# Recognizing a mixed polar and nonpolar surface on a GIY-YIG protein

A surface that mixes charged side chains, nonpolar patches and exposed backbone poses a difficult problem: a binder must cover the hydrocarbon while compensating the polar groups for the water they lose. Helices, strands and loops form such a site on this target, a bacterial GIY-YIG domain-containing protein. The binder is an antibody Fv. Nothing here has been assayed; all structures and effects on binding are a model's predictions.

Target sequence: MRHSYVYILINETNTVLYIGVTNNLIKRIYQHKMKLASGFTSKYNVNKLIYYEIYEDITEAIKREKQLKGGSRKKKIDLIIKSNPNFTDLYQEIASS

Starting Fv: VH: QVQLVQSGAEVKKPGASVKVSCKASGYIIASYLMNWMRQAPGQGLEWMGWILQLEDLIKYADKFQGRVTFTLDTSISTAYMELSRLRSDDTAVYYCARLANGTTAFGYWGQGTLVTVSS VL: DVVMTQSPLSLPVTLGQPASISCRSSQSVVDIYGNTNLHWYLQKPGQSPQLLIYKVSNRVSGVPDRFSGSGSGTDFTLKISRVEAEDVGVYYCMQFSDGTFTFGQGTKLEIK

Here is the predicted structure of the unmutated complex.
């Protein structure tokens, strides 16, 4: 069974957020970090993974992505703080398991 | 080196306010949660809330909502906790603290500030 | 709200003997990523608290290996294999969930 992921990236200065969807979170975040995934994240150095959600249905993940993109920055940050208040890069943890 | 240095002890009368400062060094104070705790004499630790200045977000523990205010002055890298309408049971040591990197645990603590409320 | 309950509240121990402190949460402290956000602190007399163990069992650098943490679900334990004089103080467990922090009542460890 292949999962779908909705994820949020942030830059080093915590000023720019990026929301995406993928079916391979580890590979996709690696691509962002290597500047191989998106012109926007490459241009603005947005590659720190601070939040993700797991879905079994890609359609539900896409709906969630749109919902998050439509919400305010403060709502996104408030959501993130509930699980990752230190804005830790979650990539190392998921990549090493 | 992350360091948190707090203001000195205070003696206050009931009904007054107190403002405790916490000067941070070794990191950008506005970019991380600054947490406040207190500890009454002979009692346990109690979390009061946090401020994240960069995002203009504050969370107060329910017990303190309406009496406590967190502020931060980034120009001098200093956080403040103000507690108003003081009562004798507000006598405590007050601490500021920051999370250890990569955790939800308090890795860096101020030295504490004793606030005594007496009539 | 999550309530953290420690036992015992007072723990006199003979120097060189083991010590065990229990911490129980009123509900799960496992986050959406499967991390168990349960931590242990020591407050030595006259000092600020210091972090000993994070996420149940991970010792902070410089903490002696005689300290170990374990547990799952809602029941957690801090063990000291051989108590030394420098271990005297009050031990606290603490949880994080949904943007808030809660401490246990503390366990005062003393040398008999």

Binder residues carry the prefix HC (heavy chain) or LC (light chain), and unprefixed residues belong to the target. Numbering is sequential along each chain. Each mutant is made from, and compared with, the incumbent, the best design so far.

## HC CDR2, LC CDR3 and their neighbors

The first mutant combines HC E55→W and HC L57→K. The glutamate forms a salt bridge with R73, and both original residues rest against I77. When it comes to this pair, predicted binding gets better, and the mutant becomes the incumbent.

The tryptophan spreads across N14, T15, L17, R73 and I77 and hydrogen-bonds to the N14 backbone, while the lysine forms a salt bridge with D78. Broader burial, the new ion pair or both may account for the gain.

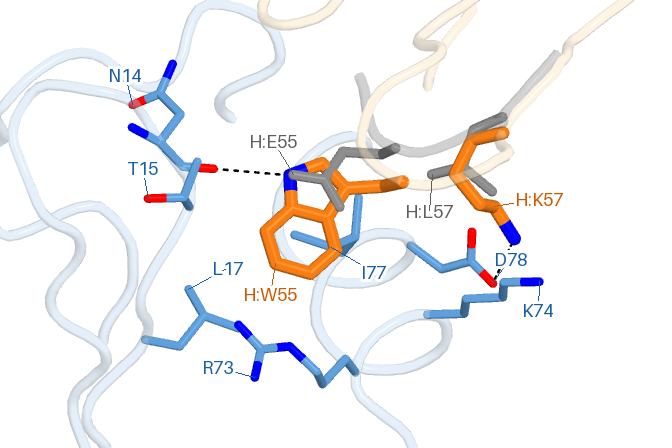
HC E55→W and HC L57→K (old side chains gray, new orange) beside target N14, T15, L17, R73, I77 and D78 (blue). The close-ups each come from a single predicted structure, whose polar contacts are dashed; the text goes by what most predictions agree on, which may be fewer bonds.

LC D31→N alters an aspartate that grazes S83, and LC F96→Y a ring lying against K82, S83 and P85. Relative to the incumbent, this mutant is predicted to bind better, and both edits are kept.

The asparagine hydrogen-bonds to the backbone of S83, and the tyrosine to that of I81 while staying on P85. Each edit supplies a donor suited to an exposed carbonyl, though their contributions are not separated here.

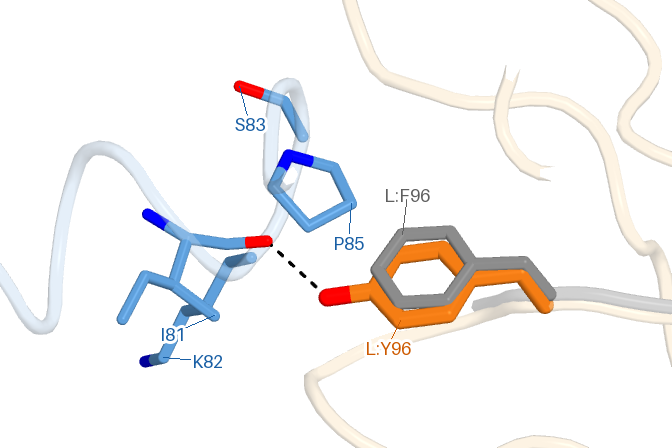
LC F96→Y with target I81, K82, S83 and P85.

HC G102→Y, at the fringe of N86 and T88, is paired with LC Y96→H, which replaces the tyrosine on I81 and P85. When these edits are modeled, the complex is destabilized.

HC Y102 remains peripheral. The histidine keeps P85 but loses the bond to I81, perhaps because its smaller ring spans the site poorly. Contacts also shift elsewhere, so the cause is uncertain.

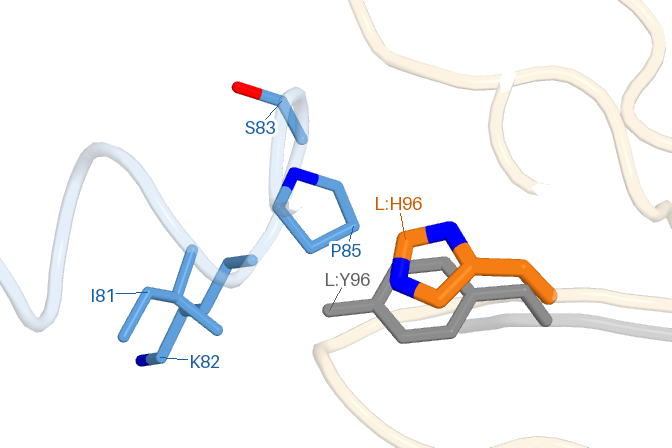
LC Y96→H with target I81, K82, S83 and P85.

HC W55→D removes the indole spanning N14, T15, L17, R73 and I77, while LC Y96→F removes the hydroxyl bonded to I81. Introduced into the incumbent, they produce a large loss in predicted binding.

The aspartate pairs with R73 and touches I77, and the phenylalanine meets K82 and P85, but neither bonds to the backbone. Giving up separate attachment points at once may cost more than the salt bridge repays.

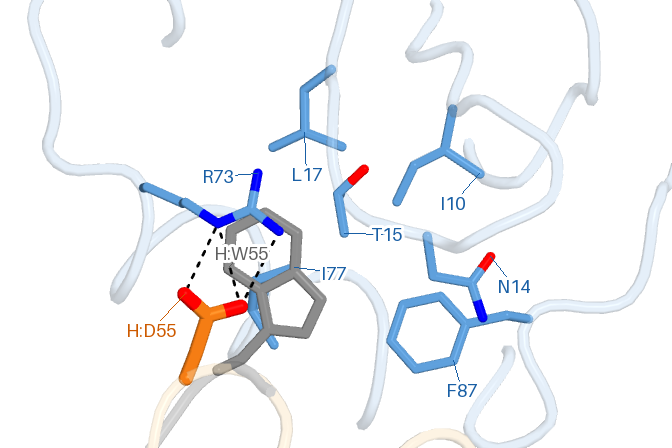
HC W55→D with target N14, T15, L17, R73 and I77.

## Around the P85–N86 loop

HC L99→A shortens a leucine lying on P85 and N86, and LC Y96→S removes the ring that also covers P85. If we introduce both, the model shows much looser binding.

The alanine retains only N86, and the serine finds no lasting partner. The hydrogen bonds from HC A100 to N86 and LC N31 to S83 also disappear. Uncovering P85 probably loosens the surrounding interface, despite new LC contacts with Y51 and E93.

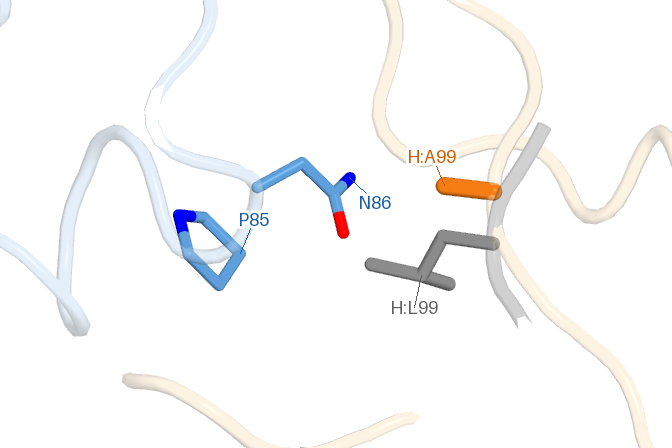
HC L99→A with target P85 and N86.

HC T103→S trims a residue that skims N86 and T88, and LC Y96→H again replaces the tyrosine bonded to I81. With this combination, predicted binding gets worse.

The serine is as marginal as the threonine, and the histidine contacts only P85. Its presence in both this loss and the earlier one casts suspicion on the histidine, although it is never tested alone.

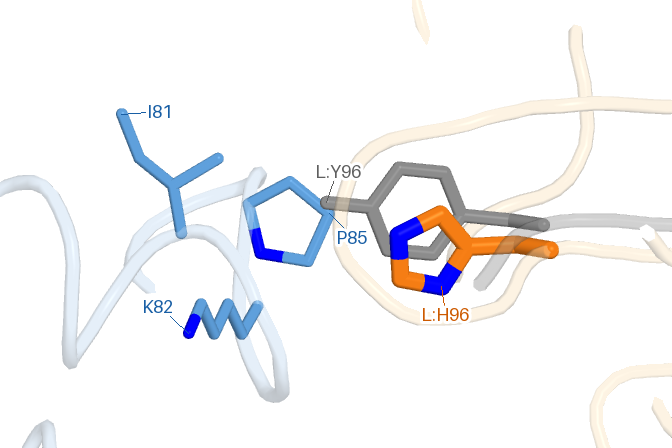
LC Y96→H with target I81, K82 and P85.

HC N101→D places a charge on a residue in faint contact with N86. Compared with the incumbent, the mutant is expected to bind about the same, and it is not adopted. The aspartate stays at the margin, where water can presumably still solvate it.

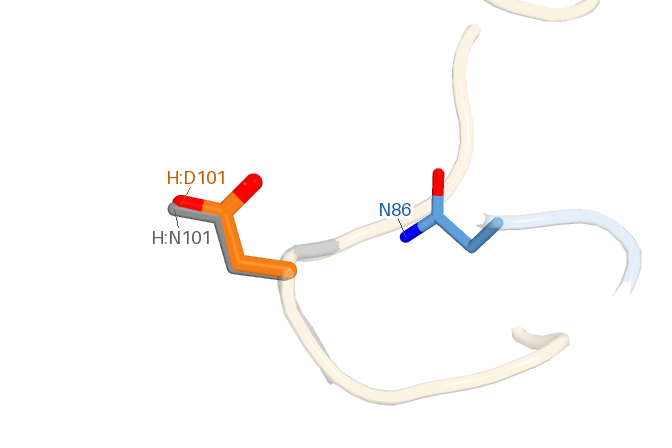
HC N101→D with target N86.

## The flanks of the central loop

LC I32→N makes a side chain that leans on S83 polar. When it is modeled, the stability of the complex is essentially unaffected, and the isoleucine stays. The asparagine hardly reaches S83, but neighboring LC N31 settles against that residue and may compensate.

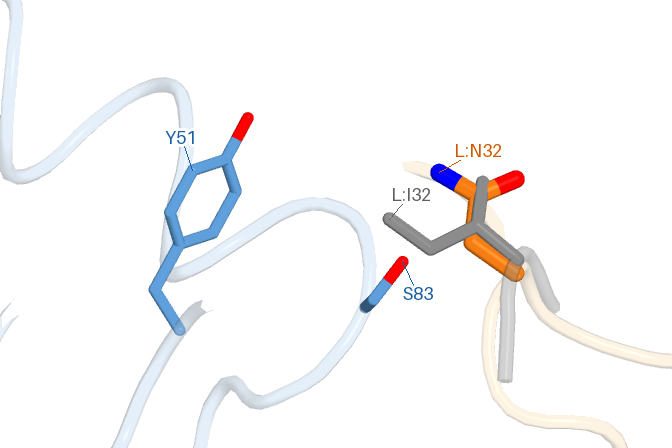
LC I32→N with target Y51 and S83.

HC L52→K replaces a leucine resting on F87. Its companion, LC Y33→A, removes a ring that covers Y52, S83 and L90 and hydrogen-bonds to the Y52 backbone. Together they produce a large loss in computed binding.

The model cannot place this Fv reliably, so new contacts cannot be described. A charge beside F87 and the loss of aromatic surface are both plausible penalties.

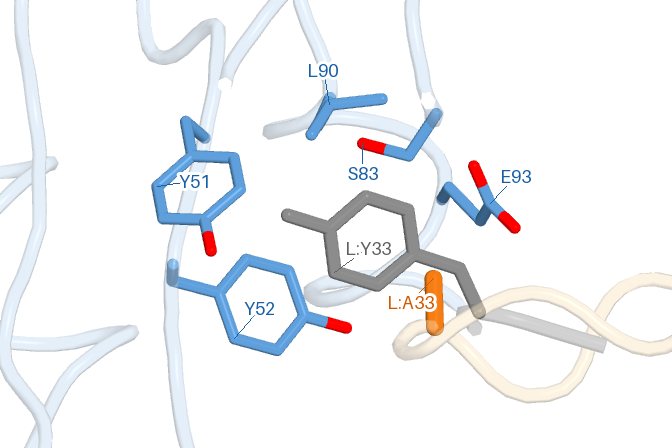
LC Y33→A with target Y51, Y52, S83, L90 and E93.

LC D98→L exchanges an aspartate that only brushes K82. If we introduce it, we see steady predicted binding, and the incumbent stands. The leucine lies against K82, and their backbones share a hydrogen bond. Such a bond needs no particular side chain, which may explain why leucine offers no advantage.

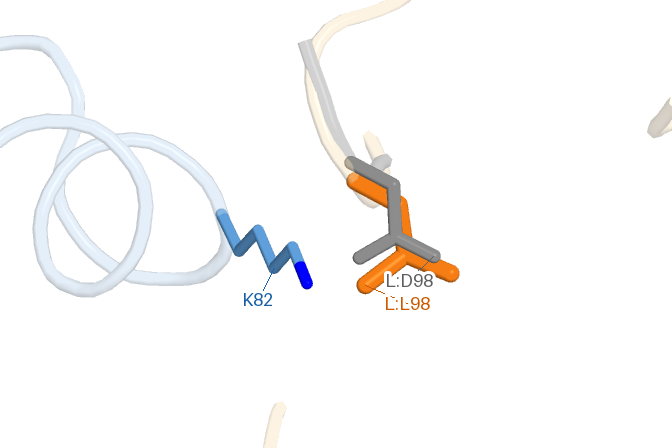
LC D98→L with target K82.

HC S31→Y enlarges a serine hydrogen-bonded to T13 and N14, and HC L99→Y enlarges the leucine on P85 and N86. For this pair, predicted binding gets far worse.

HC Y31 loses the serine's bonds. HC Y99 gains a bond to the N86 backbone but leaves P85, and HC A100 loses its own bond to N86. The rings may be too bulky for loops that approach so closely.

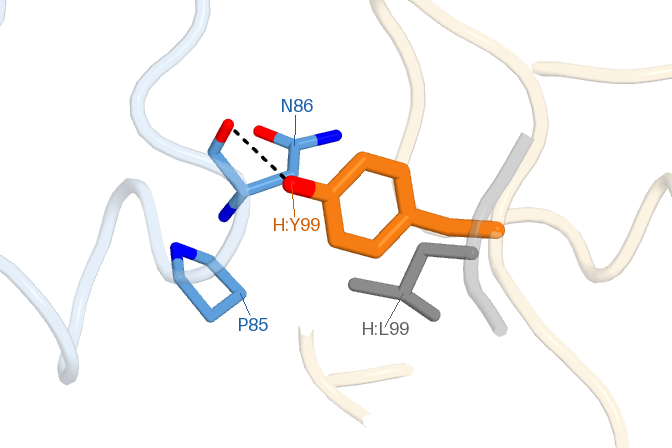
HC L99→Y with target P85 and N86.

LC Y96→A strips the ring from I81 and P85, while LC D98→E lengthens the acid near K82. Relative to the incumbent, the mutant is predicted to bind worse.

The alanine makes no persistent contact. The glutamate bonds to K82 backbone to backbone, without a salt bridge, and apparently cannot make up for the missing ring.

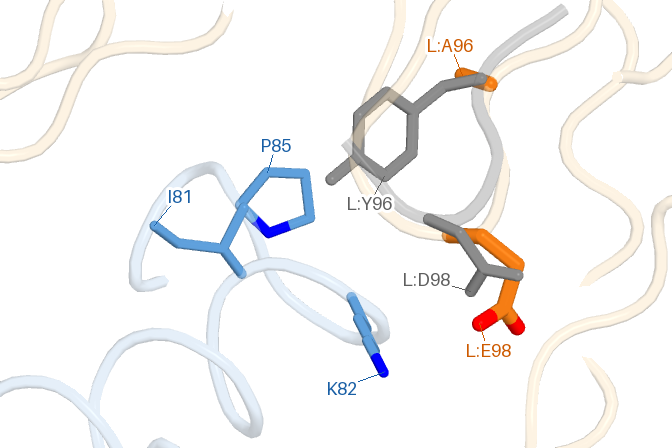
LC Y96→A and LC D98→E with target I81, K82 and P85.

HC K57→I replaces the lysine that touches K74 and pairs with D78; LC N31→L replaces the amide bonded to S83. When both are modeled, the complex is destabilized.

The isoleucine meets K74 and I77, and the leucine has no stable partner. A salt bridge appears between LC K55 and E93, but the lost polar interactions probably outweigh it.

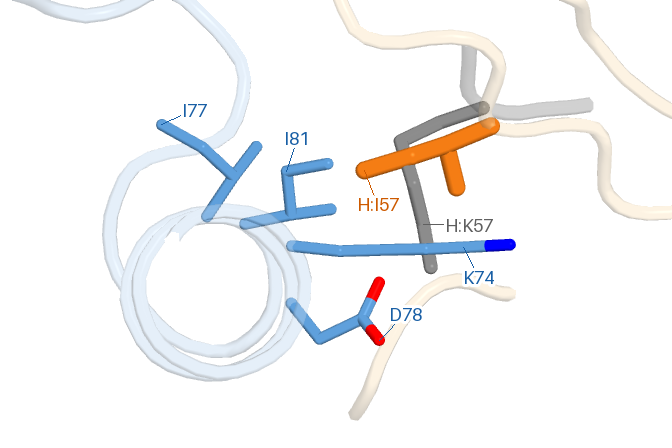
HC K57→I with target K74, I77, D78 and I81.

## The Y51–Y52 strand, the helix and the N14 loop

LC Y33→W enlarges the ring that lies on Y52, S83 and L90 and bonds to the Y52 backbone. Introduced into the incumbent, it produces a gain in predicted binding and is carried forward.

The tryptophan preserves those interactions and extends to Y51 and N84, while LC I32 also reaches Y51. The indole likely succeeds by covering more surface while still offering a hydrogen-bond donor.

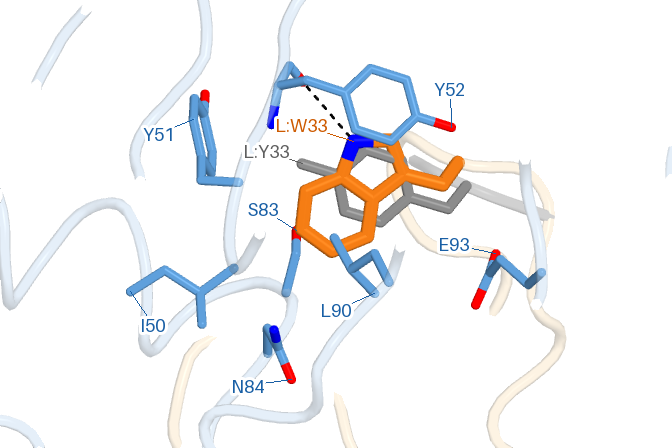
LC Y33→W with target Y51, Y52, S83, N84 and L90.

HC W55→D now comes alone, removing the indole that bonds to N14 and covers T15, R73 and I77. If we introduce it, computed binding holds about steady, and the tryptophan is retained.

The aspartate forms a salt bridge with R73 and keeps I77. Charge pairing thus seems a fair substitute for broad coverage, and tryptophan cannot be assumed to explain the first mutant's gain.

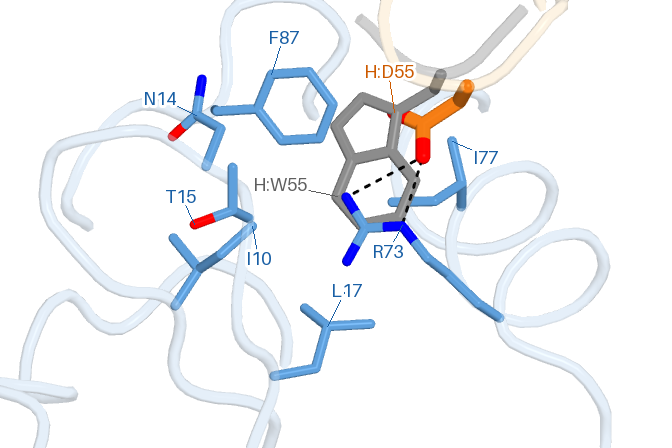
HC W55→D with target N14, T15, L17, R73 and I77.

LC N31→L and LC N35→Y replace asparagines hydrogen-bonded to the S83 backbone and to E93, respectively. When it comes to these edits, predicted binding gets worse.

The tyrosine still bonds to E93. The leucine touches S83 without bonding, and LC I32 loses contact there. The missing backbone bond, common to both LC L31 mutants, is a likely but unisolated cause.

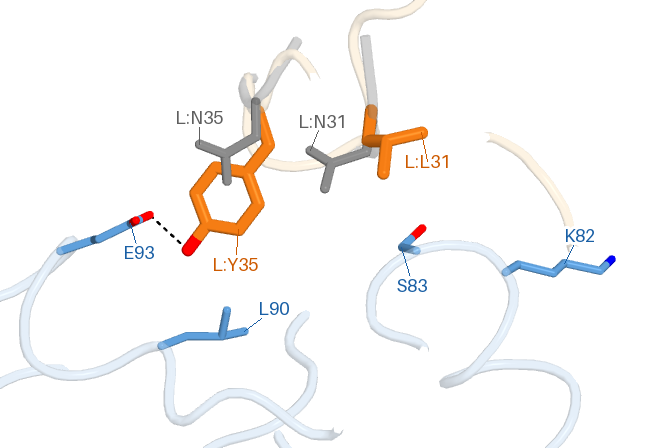
LC N35→Y and LC N31→L with target K82, S83, L90 and E93.

LC Y96→F, on its own, deletes the hydroxyl bonded to I81. Against the incumbent, it is expected to bind about equally, so the tyrosine remains.

The phenylalanine lies on K82, S83 and P85, and HC L33 joins it at P85. The ring appears to matter more than its hydroxyl. This edit and HC W55→D are tolerated singly but costly together in the earlier mutant; either their effects reinforce each other or LC W33 now cushions them.

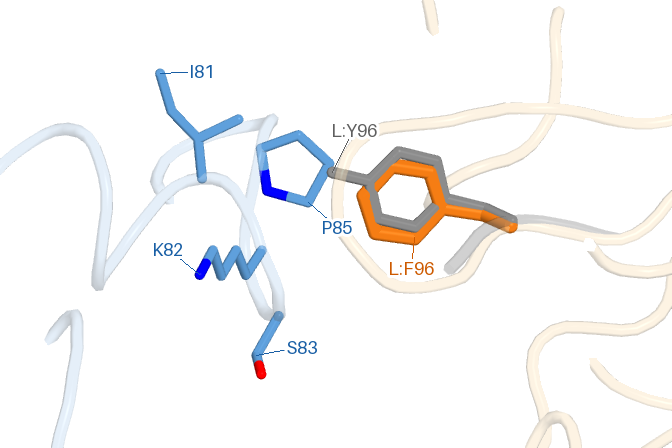
LC Y96→F with target I81, K82, S83 and P85.

HC L54→N puts an amide in place of a leucine touching N14 and T15. When it is modeled, the complex is stabilized, and the mutant becomes the incumbent.

The asparagine keeps only T15, but HC S31 gains hydrogen bonds to T13 and N14, and HC L52 reaches I77. The benefit may be indirect, with a smaller, polar residue letting its neighbors settle closer.

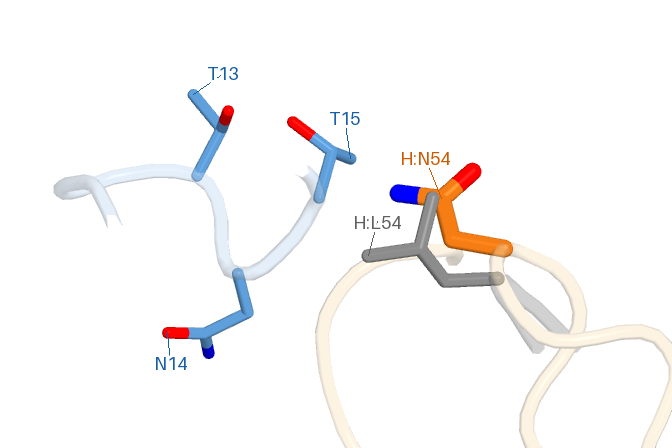
HC L54→N with target T13, N14 and T15.

## The interface as a whole

This incumbent is the best design overall. It carries HC L54→N, HC E55→W, HC L57→K, LC D31→N, LC Y33→W and LC F96→Y. Its interface is modeled with confidence, and it is predicted to bind far better than the starting Fv.

Final Fv: VH: QVQLVQSGAEVKKPGASVKVSCKASGYIIASYLMNWMRQAPGQGLEWMGWILQNWDKIKYADKFQGRVTFTLDTSISTAYMELSRLRSDDTAVYYCARLANGTTAFGYWGQGTLVTVSS VL: DVVMTQSPLSLPVTLGQPASISCRSSQSVVNIWGNTNLHWYLQKPGQSPQLLIYKVSNRVSGVPDRFSGSGSGTDFTLKISRVEAEDVGVYYCMQYSDGTFTFGQGTKLEIK

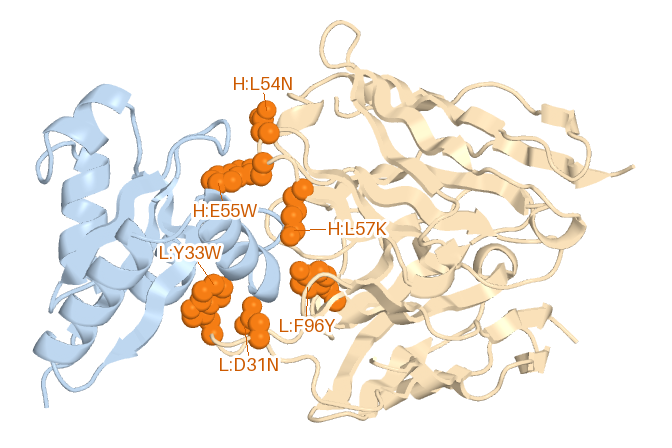
The final complex, with the target pale blue, the binder pale orange and side chains that differ from the start as orange spheres.

The predictions favor aromatic coverage combined with hydrogen bonds to exposed target backbone. The clearest preferences, each isolated by a single edit, are tryptophan at LC 33, over Y51, Y52 and L90, and asparagine at HC 54, beside T15. LC 96 accepts tyrosine or phenylalanine against P85, and HC 55 accepts tryptophan or an aspartate paired with R73.

Paired edits suggest, less firmly, a donor at LC 31 for S83, a lysine at HC 57 for D78, a small polar residue at HC 31, and leucines at HC 52 and HC 99 for F87 and the P85–N86 loop. The edits tried alone at HC 101, LC 32 and LC 98 make little predicted difference.

The same paired evidence argues against shrinking the rings at LC 33 or LC 96, crowding HC 31 and HC 99, placing charge beside F87, or replacing the polar partners of D78 and S83 with hydrocarbon.